Q: What surface does this 77-residue minibinder cover on its target, a DUF4351 domain-containing protein from an unclassified Chamaesiphon?

Target: MGRNLALFQIRAIAKIVRLPTDSPYRQNALELFSNLKIVLENKQNKAPEETELMMNLSPLYLEQIDIATQKGRSEEGKSLIIRMLTRKLGTLDPNSIALINNLSLENIESLGDALLDFNTATDLTAWLDKSPRGIQ

Starting binder: SKEDREEIKEEAKEAIKKAAEKDPEEGEEAAKLLEEIEKAAEEGDEEKYLKAFKELKKFRNNAFLFNSLLVYALSFL

Predicted starting complex, target first:
């Protein structure tokens, strides 16, 4: 069974939301993921893997990633990313917030991609320690 | 990556095998679609590739199969 299927799903979604908004691939893929979500929401006695697939298809989550990456606005992206990280990991330490606020647009977009894989605040701090700082 | 795509393909093949155990026709159709996706991607045929995307809808009631095929298709982008 696909032990990595949920991980590959998340990566595929991140790739899709970064495509141009008028891309037929983006439009069709988002529609297909929405169909999958509906089927999973209506299914009884879901396996744990199916629950994970469904949770990864939250429309709010997909929309927030799209906003962070496609608008390309540094300040809006930083605020949104901090909010998403807070929801996912809990209260962020002030040092991490300061580092995020100083990231370049490119690094904000990279963080938006990477946060899909984060499970703990340590994952965030490790990512921040390896990434080029926006303070250069 | 190439390694990720190979692993994704193996997950898709496993999902096809499981689908075929319950519904051989669904398994056969899924295997055919997998090949259509690969062929369209290798040829760079955007119209054919998008057509294959639309055919994925057939499998929406088999969540693992559907998701595995979709993720595989997206691995070529």
């Amino acid at each position: 069974m696909g032990r990595n299927l949920a991980l590959f799903q998340i990566r595929a979604i991140a790739k899709i939301v970064r495509l141009p908004t008028d891309s037929p691939y983006r439009q069709n893929a988002l529609e297909l993921f929405s169909n999958l979500k509906i089927v999973l929401e209506n299914k009884q006695n879901k396996a744990p893997e199916e629950t994970e697939l469904m949770m990864n298809l939250s429309p709010l989550y997909l929309e927030q990633i799209d906003i962070a990456t496609q608008k390309g606005r540094s300040e809006e992206g930083k605020s949104l990313i901090i909010r998403m990280l807070t929801r996912k990991l809990g209260t962020l330490d002030p040092n991490s917030i300061a580092l995020i606020n100083n990231l370049s647009l490119e690094n904000i977009e990279s963080l938006g991609d990477a946060l899909l894989d984060f499970n703990t605040a340590t994952d965030l701090t490790a990512w921040l320690d390896k990434s080029p700082r926006g303070i250069q | 990556s190439k390694e990720d795509r190979e692993e994704i393909k193996e997950e898709a093949k496993e999902a096809i095998k499981k689908a075929a155990e319950k519904d051989p026709e669904e398994g056969e159709e899924a295997a055919k679609l997998l090949e259509e996706i690969e062929k369209a991607a290798e040829e760079g045929d955007e119209e054919k590739y998008l057509k294959a995307f639309k055919e994925l809808k057939k499998f929406r009631n088999n969540a693992f199969l559907f998701n595995s095929l979709l993720v595989y298709a997206l691995s070529f982008l």

A: A mostly helical, largely hydrophobic one. Binder helix 1 lies against target F8, helix 3 against Y25 and L32, and helix 4 across L5, Q9, F33 and L36. All structures and effects here come from computational predictions, not measurements.

Q: Characterise the effect of F53→L on binding.

A: Very favourable: predicted binding improves greatly. This helix 3 position trades contact with target Y25 for L32, suggesting that leucine fits between the helices better than a rigid ring. This variant becomes the working design.

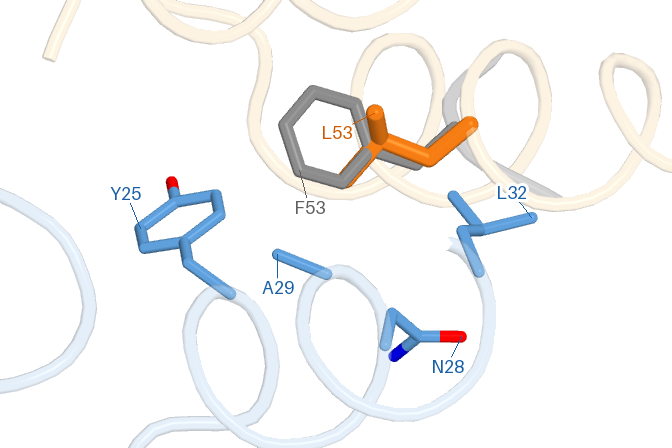
F53→L beside target Y25 and L32, with the old side chain gray, the new one orange and target residues blue. Here and below, any dashes link polar atoms that lie close in one sampled model; the discussion ignores those that don't recur across predictions.

Q: Does N67→Y make it a weaker binder?

A: Yes, much weaker, by prediction. Tyrosine keeps this helix 4 position's hydrogen bond to target Q9 and adds one to L5's backbone. However, binder V71 leaves Q9, and binder L74 loses its backbone hydrogen bond to target K15. The bulky ring may displace the helix.

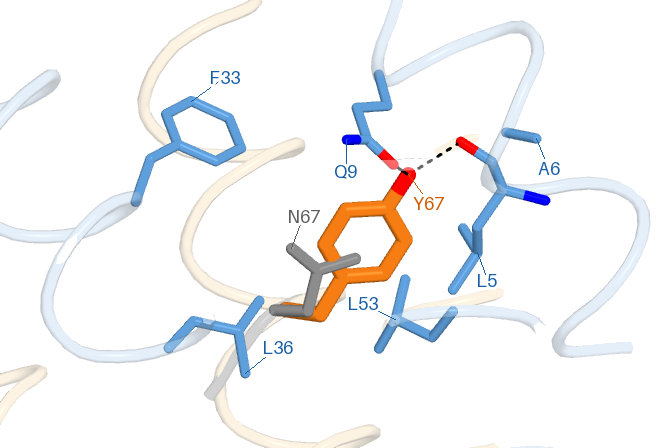
N67→Y among target L5, Q9, L36 and L53.

Q: How does E14→Q look for binding?

A: Unremarkable, with predicted binding about the same. The helix 1 glutamate touches target M1, while glutamine finds no steady partner, so that contact seems dispensable.

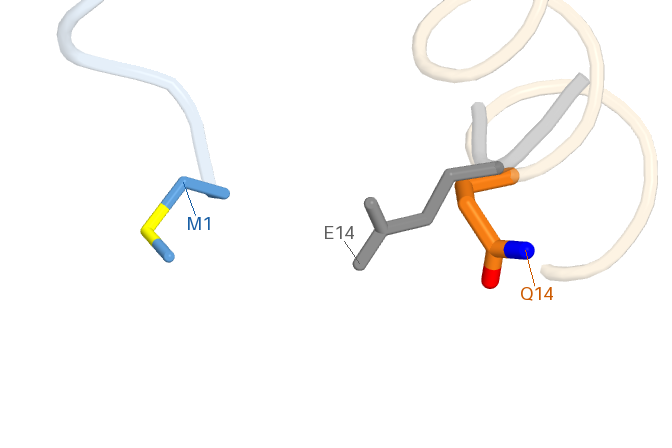
E14→Q near target M1.

Q: What is the effect of F64→Y?

A: Neutral: modelled binding hardly changes. On helix 4, phenylalanine meets target L5, E49, E50 and L53. Tyrosine retains only L5, at little apparent cost.

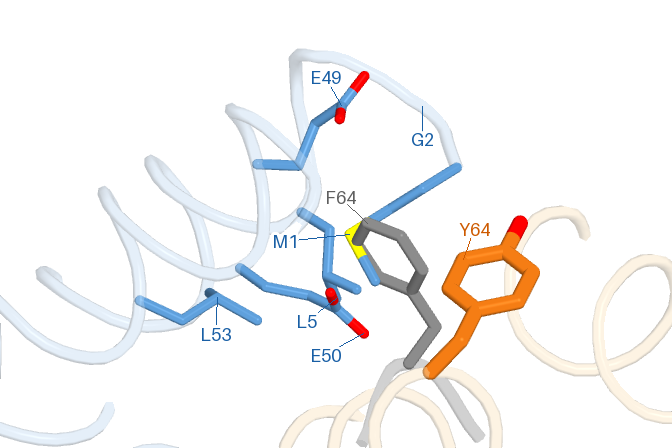
F64→Y with target L5, E49, E50 and L53.

Q: Does N67→A weaken binding?

A: No, it is predicted to strengthen it. Alanine keeps target L36 but gives up L5, L53 and the Q9 hydrogen bond. Binder F66 gains target N35, while binder R60 loses target V39. Given the tyrosine result, a small residue probably lets helix 4 settle better. The substitution joins the working design.

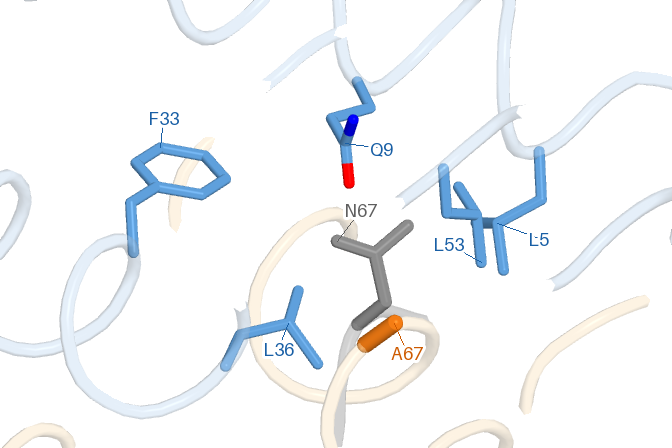
N67→A among target L5, Q9, L36 and L53.

Q: How does L56→F look?

A: Very poor; computed binding deteriorates sharply. Either residue touches target L32 from helix 3, but binder K57 loses both L32 and its salt bridge to target E31, and binder A67 loses target L36. The ring may wedge the surfaces apart.

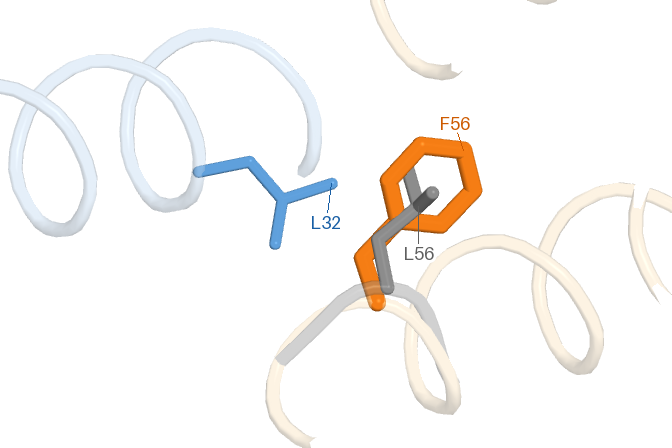
L56→F beside target L32.

Q: Characterise the effect of E11→Y.

A: Neutral: predicted binding is essentially unaltered. The helix 1 glutamate touches target G2 and N4 and hydrogen-bonds to the backbone of N4 and L5. Tyrosine instead rests against N4 and F8, perhaps an even trade.

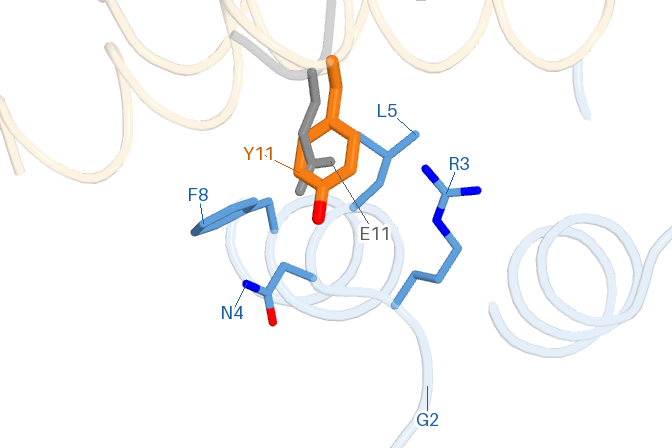
E11→Y with target G2, N4, L5 and F8.

Q: Is the binder weaker with E11→I?

A: No, stronger in the prediction. Isoleucine also gives up the backbone hydrogen bonds, but lies against target L5 and F8. A branched aliphatic side chain seems to suit this greasy patch. The working design takes it on.

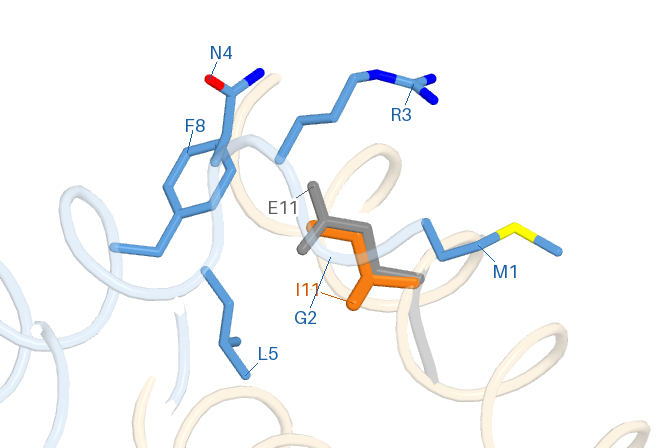
E11→I with target N4, L5 and F8.

Q: How does I11→V look, then?

A: Unremarkable, with expected binding similar. Valine keeps target L5 but loses F8. Since tyrosine reaches F8 without benefit, nonpolar contact with L5 may be what counts. Isoleucine stays.

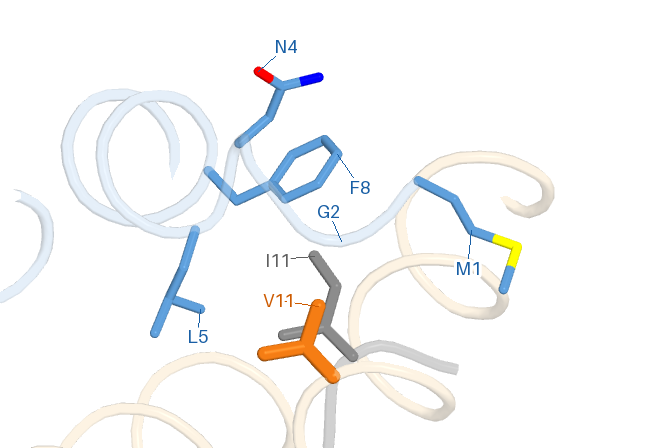
I11→V beside target L5 and F8.

Q: What does L77→W do to binding?

A: It is unfavourable: predicted binding suffers. The binder's terminal residue keeps target Y25 and adds I16, but binder L74 loses its backbone hydrogen bond to target K15. Accommodating the indole may shift the end of helix 4.

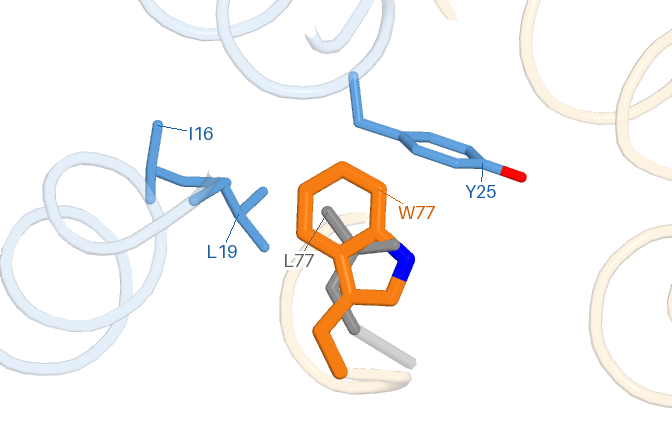
L77→W among target I16, L19 and Y25.

Q: Does D4→E make a weaker binder?

A: No, modelled binding is about the same. Both acids sit against target F8 and form a salt bridge with R11, so this helix 1 position seems to accept either length.

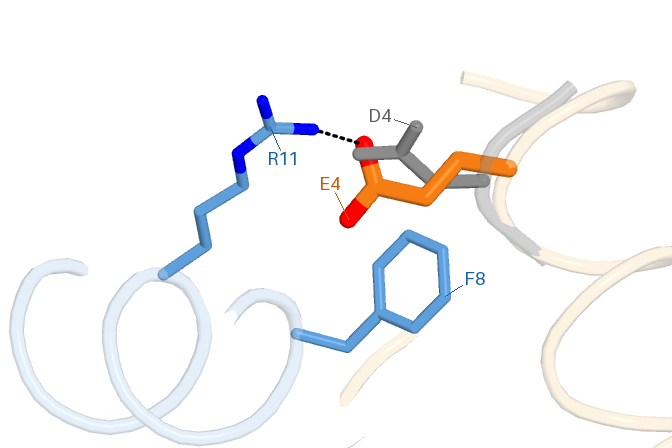
D4→E beside target F8 and R11.

Q: How does F64→L look?

A: Unremarkable, with little predicted change. In the working design, phenylalanine now touches target G2, L5, E49 and L53. Leucine meets just E49 and E50, suggesting the ring is unnecessary.

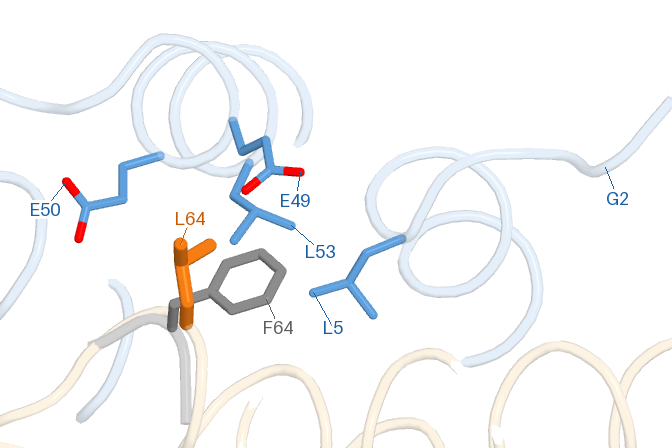
F64→L with target G2, L5, E49, E50 and L53.

Q: Characterise the effect of L70→A.

A: Unfavourable: computed binding suffers. This helix 4 position keeps target L32 but no longer reaches F33. Binder K57 also loses target L32, and binder L74 loses target A12 and the K15 hydrogen bond. Leucine's hydrophobic bulk probably helps seat its neighbours.

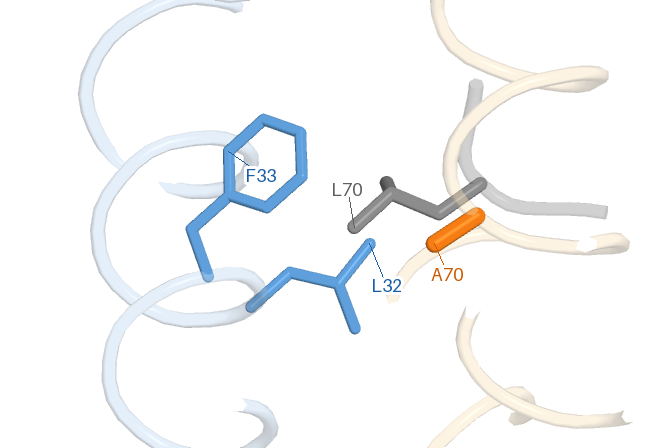
L70→A beside target L32 and F33.

Q: Does S68→F weaken binding?

A: Yes, the predicted loss is large. The helix 4 serine only grazes target L5, whereas phenylalanine presses against it. Binder F64 and A67 gain target E50 and L5 respectively, but A67 loses target L36, and binder I11 loses target L5 and F8. The ring apparently crowds out more useful contacts.

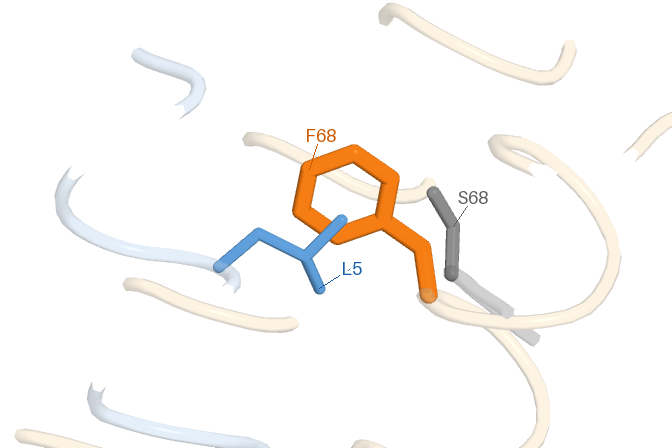
S68→F beside target L5.

Q: How does F64→R look for binding?

A: Unremarkable, with predicted binding roughly level. Arginine replaces the ring's contacts with a salt bridge to target E49. This mixed acidic and nonpolar patch seems to tolerate quite different partners.

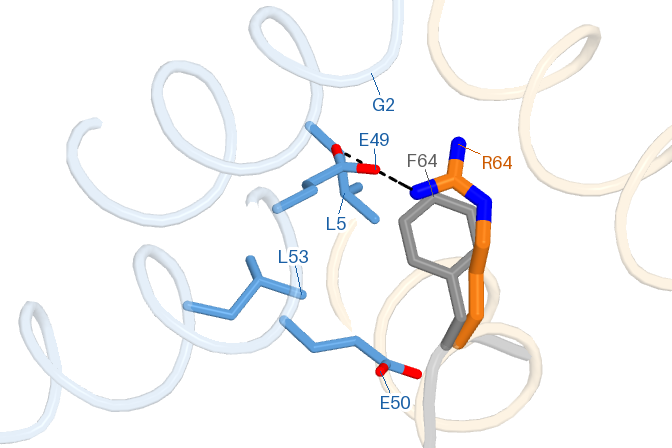
F64→R with target L5, E49, E50 and L53.

Q: Describe the effect of E46→Q.

A: Neutral: modelled binding scarcely moves. Both side chains lie against target Y25 from helix 3, so the charge appears unimportant.

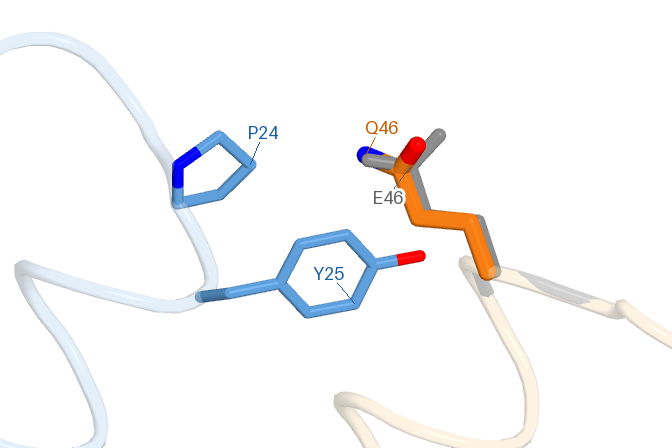
E46→Q beside target P24 and Y25.

Q: Is the binder weaker with E7→R?

A: No, binding is expected to stay much the same. This helix 1 position touches target F8 with either charge, plausibly through the side chain's hydrocarbon stem.

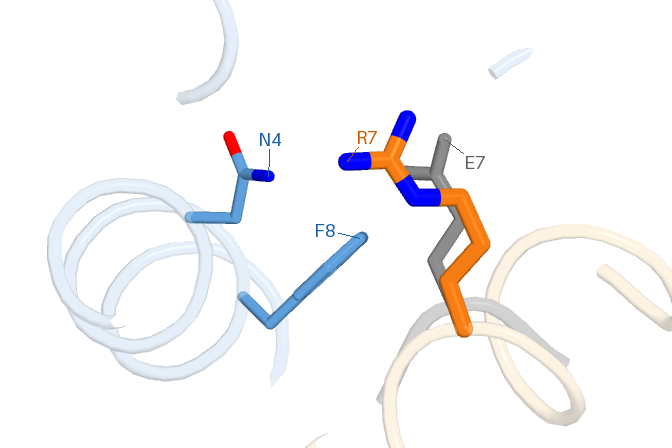
E7→R near target N4 and F8.

Q: How does E7→F look?

A: Unremarkable, with predicted binding essentially unchanged. Phenylalanine keeps target F8 and adds R3, while binder I11 loses F8, so contact may simply be redistributed.

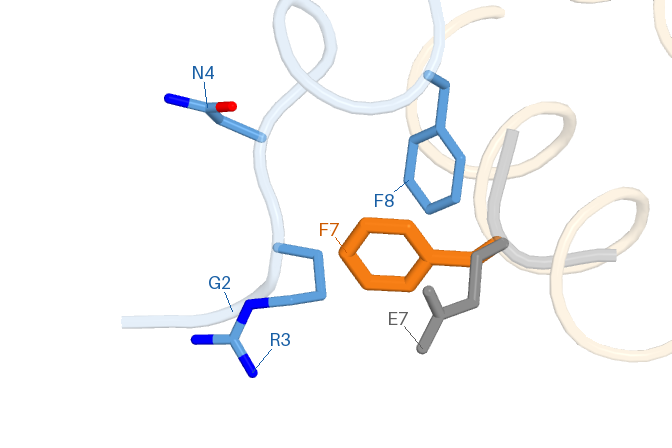
E7→F near target R3, N4 and F8.

Q: Which design comes out best overall?

A: The working design carrying E11→I + F53→L + N67→A, predicted to bind far better than the start, with a confidently modelled interface.

Its sequence: SKEDREEIKEIAKEAIKKAAEKDPEEGEEAAKLLEEIEKAAEEGDEEKYLKALKELKKFRNNAFLFASLLVYALSFL

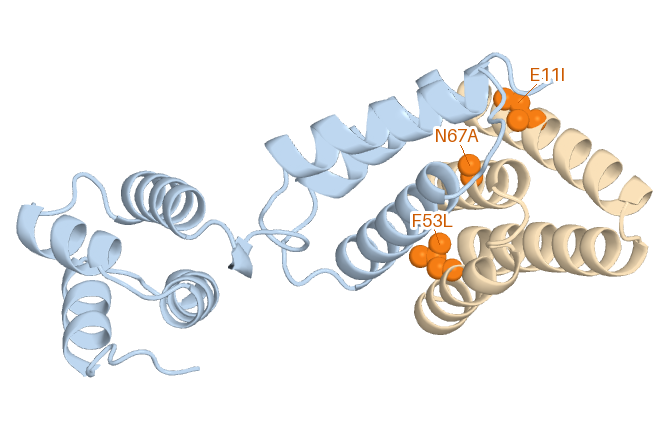
The final complex, with the target pale blue, the binder pale orange and the side chains of E11→I + F53→L + N67→A as orange spheres.

Q: What does this target want from a binder?

A: The predictions favor nonpolar side chains sized to fit: a branched aliphatic residue at binder 11 against target L5, leucines at 53 and 56 against target L32, alanine at 67 against target L36, and leucine at 70 reaching target F33. Binder L74 sits among target A12, I16, A29 and F33, and every variant that loses its hydrogen bond to K15 fares worse, though none isolates that bond. Binder positions 4, 7, 14, 46 and 64 tolerate the substitutions tried.

The predictions disfavor trimming binder 70 to alanine, and placing large aromatics at 56, 67, 68 or 77, where the rings keep or add contacts of their own while contacts elsewhere are lost.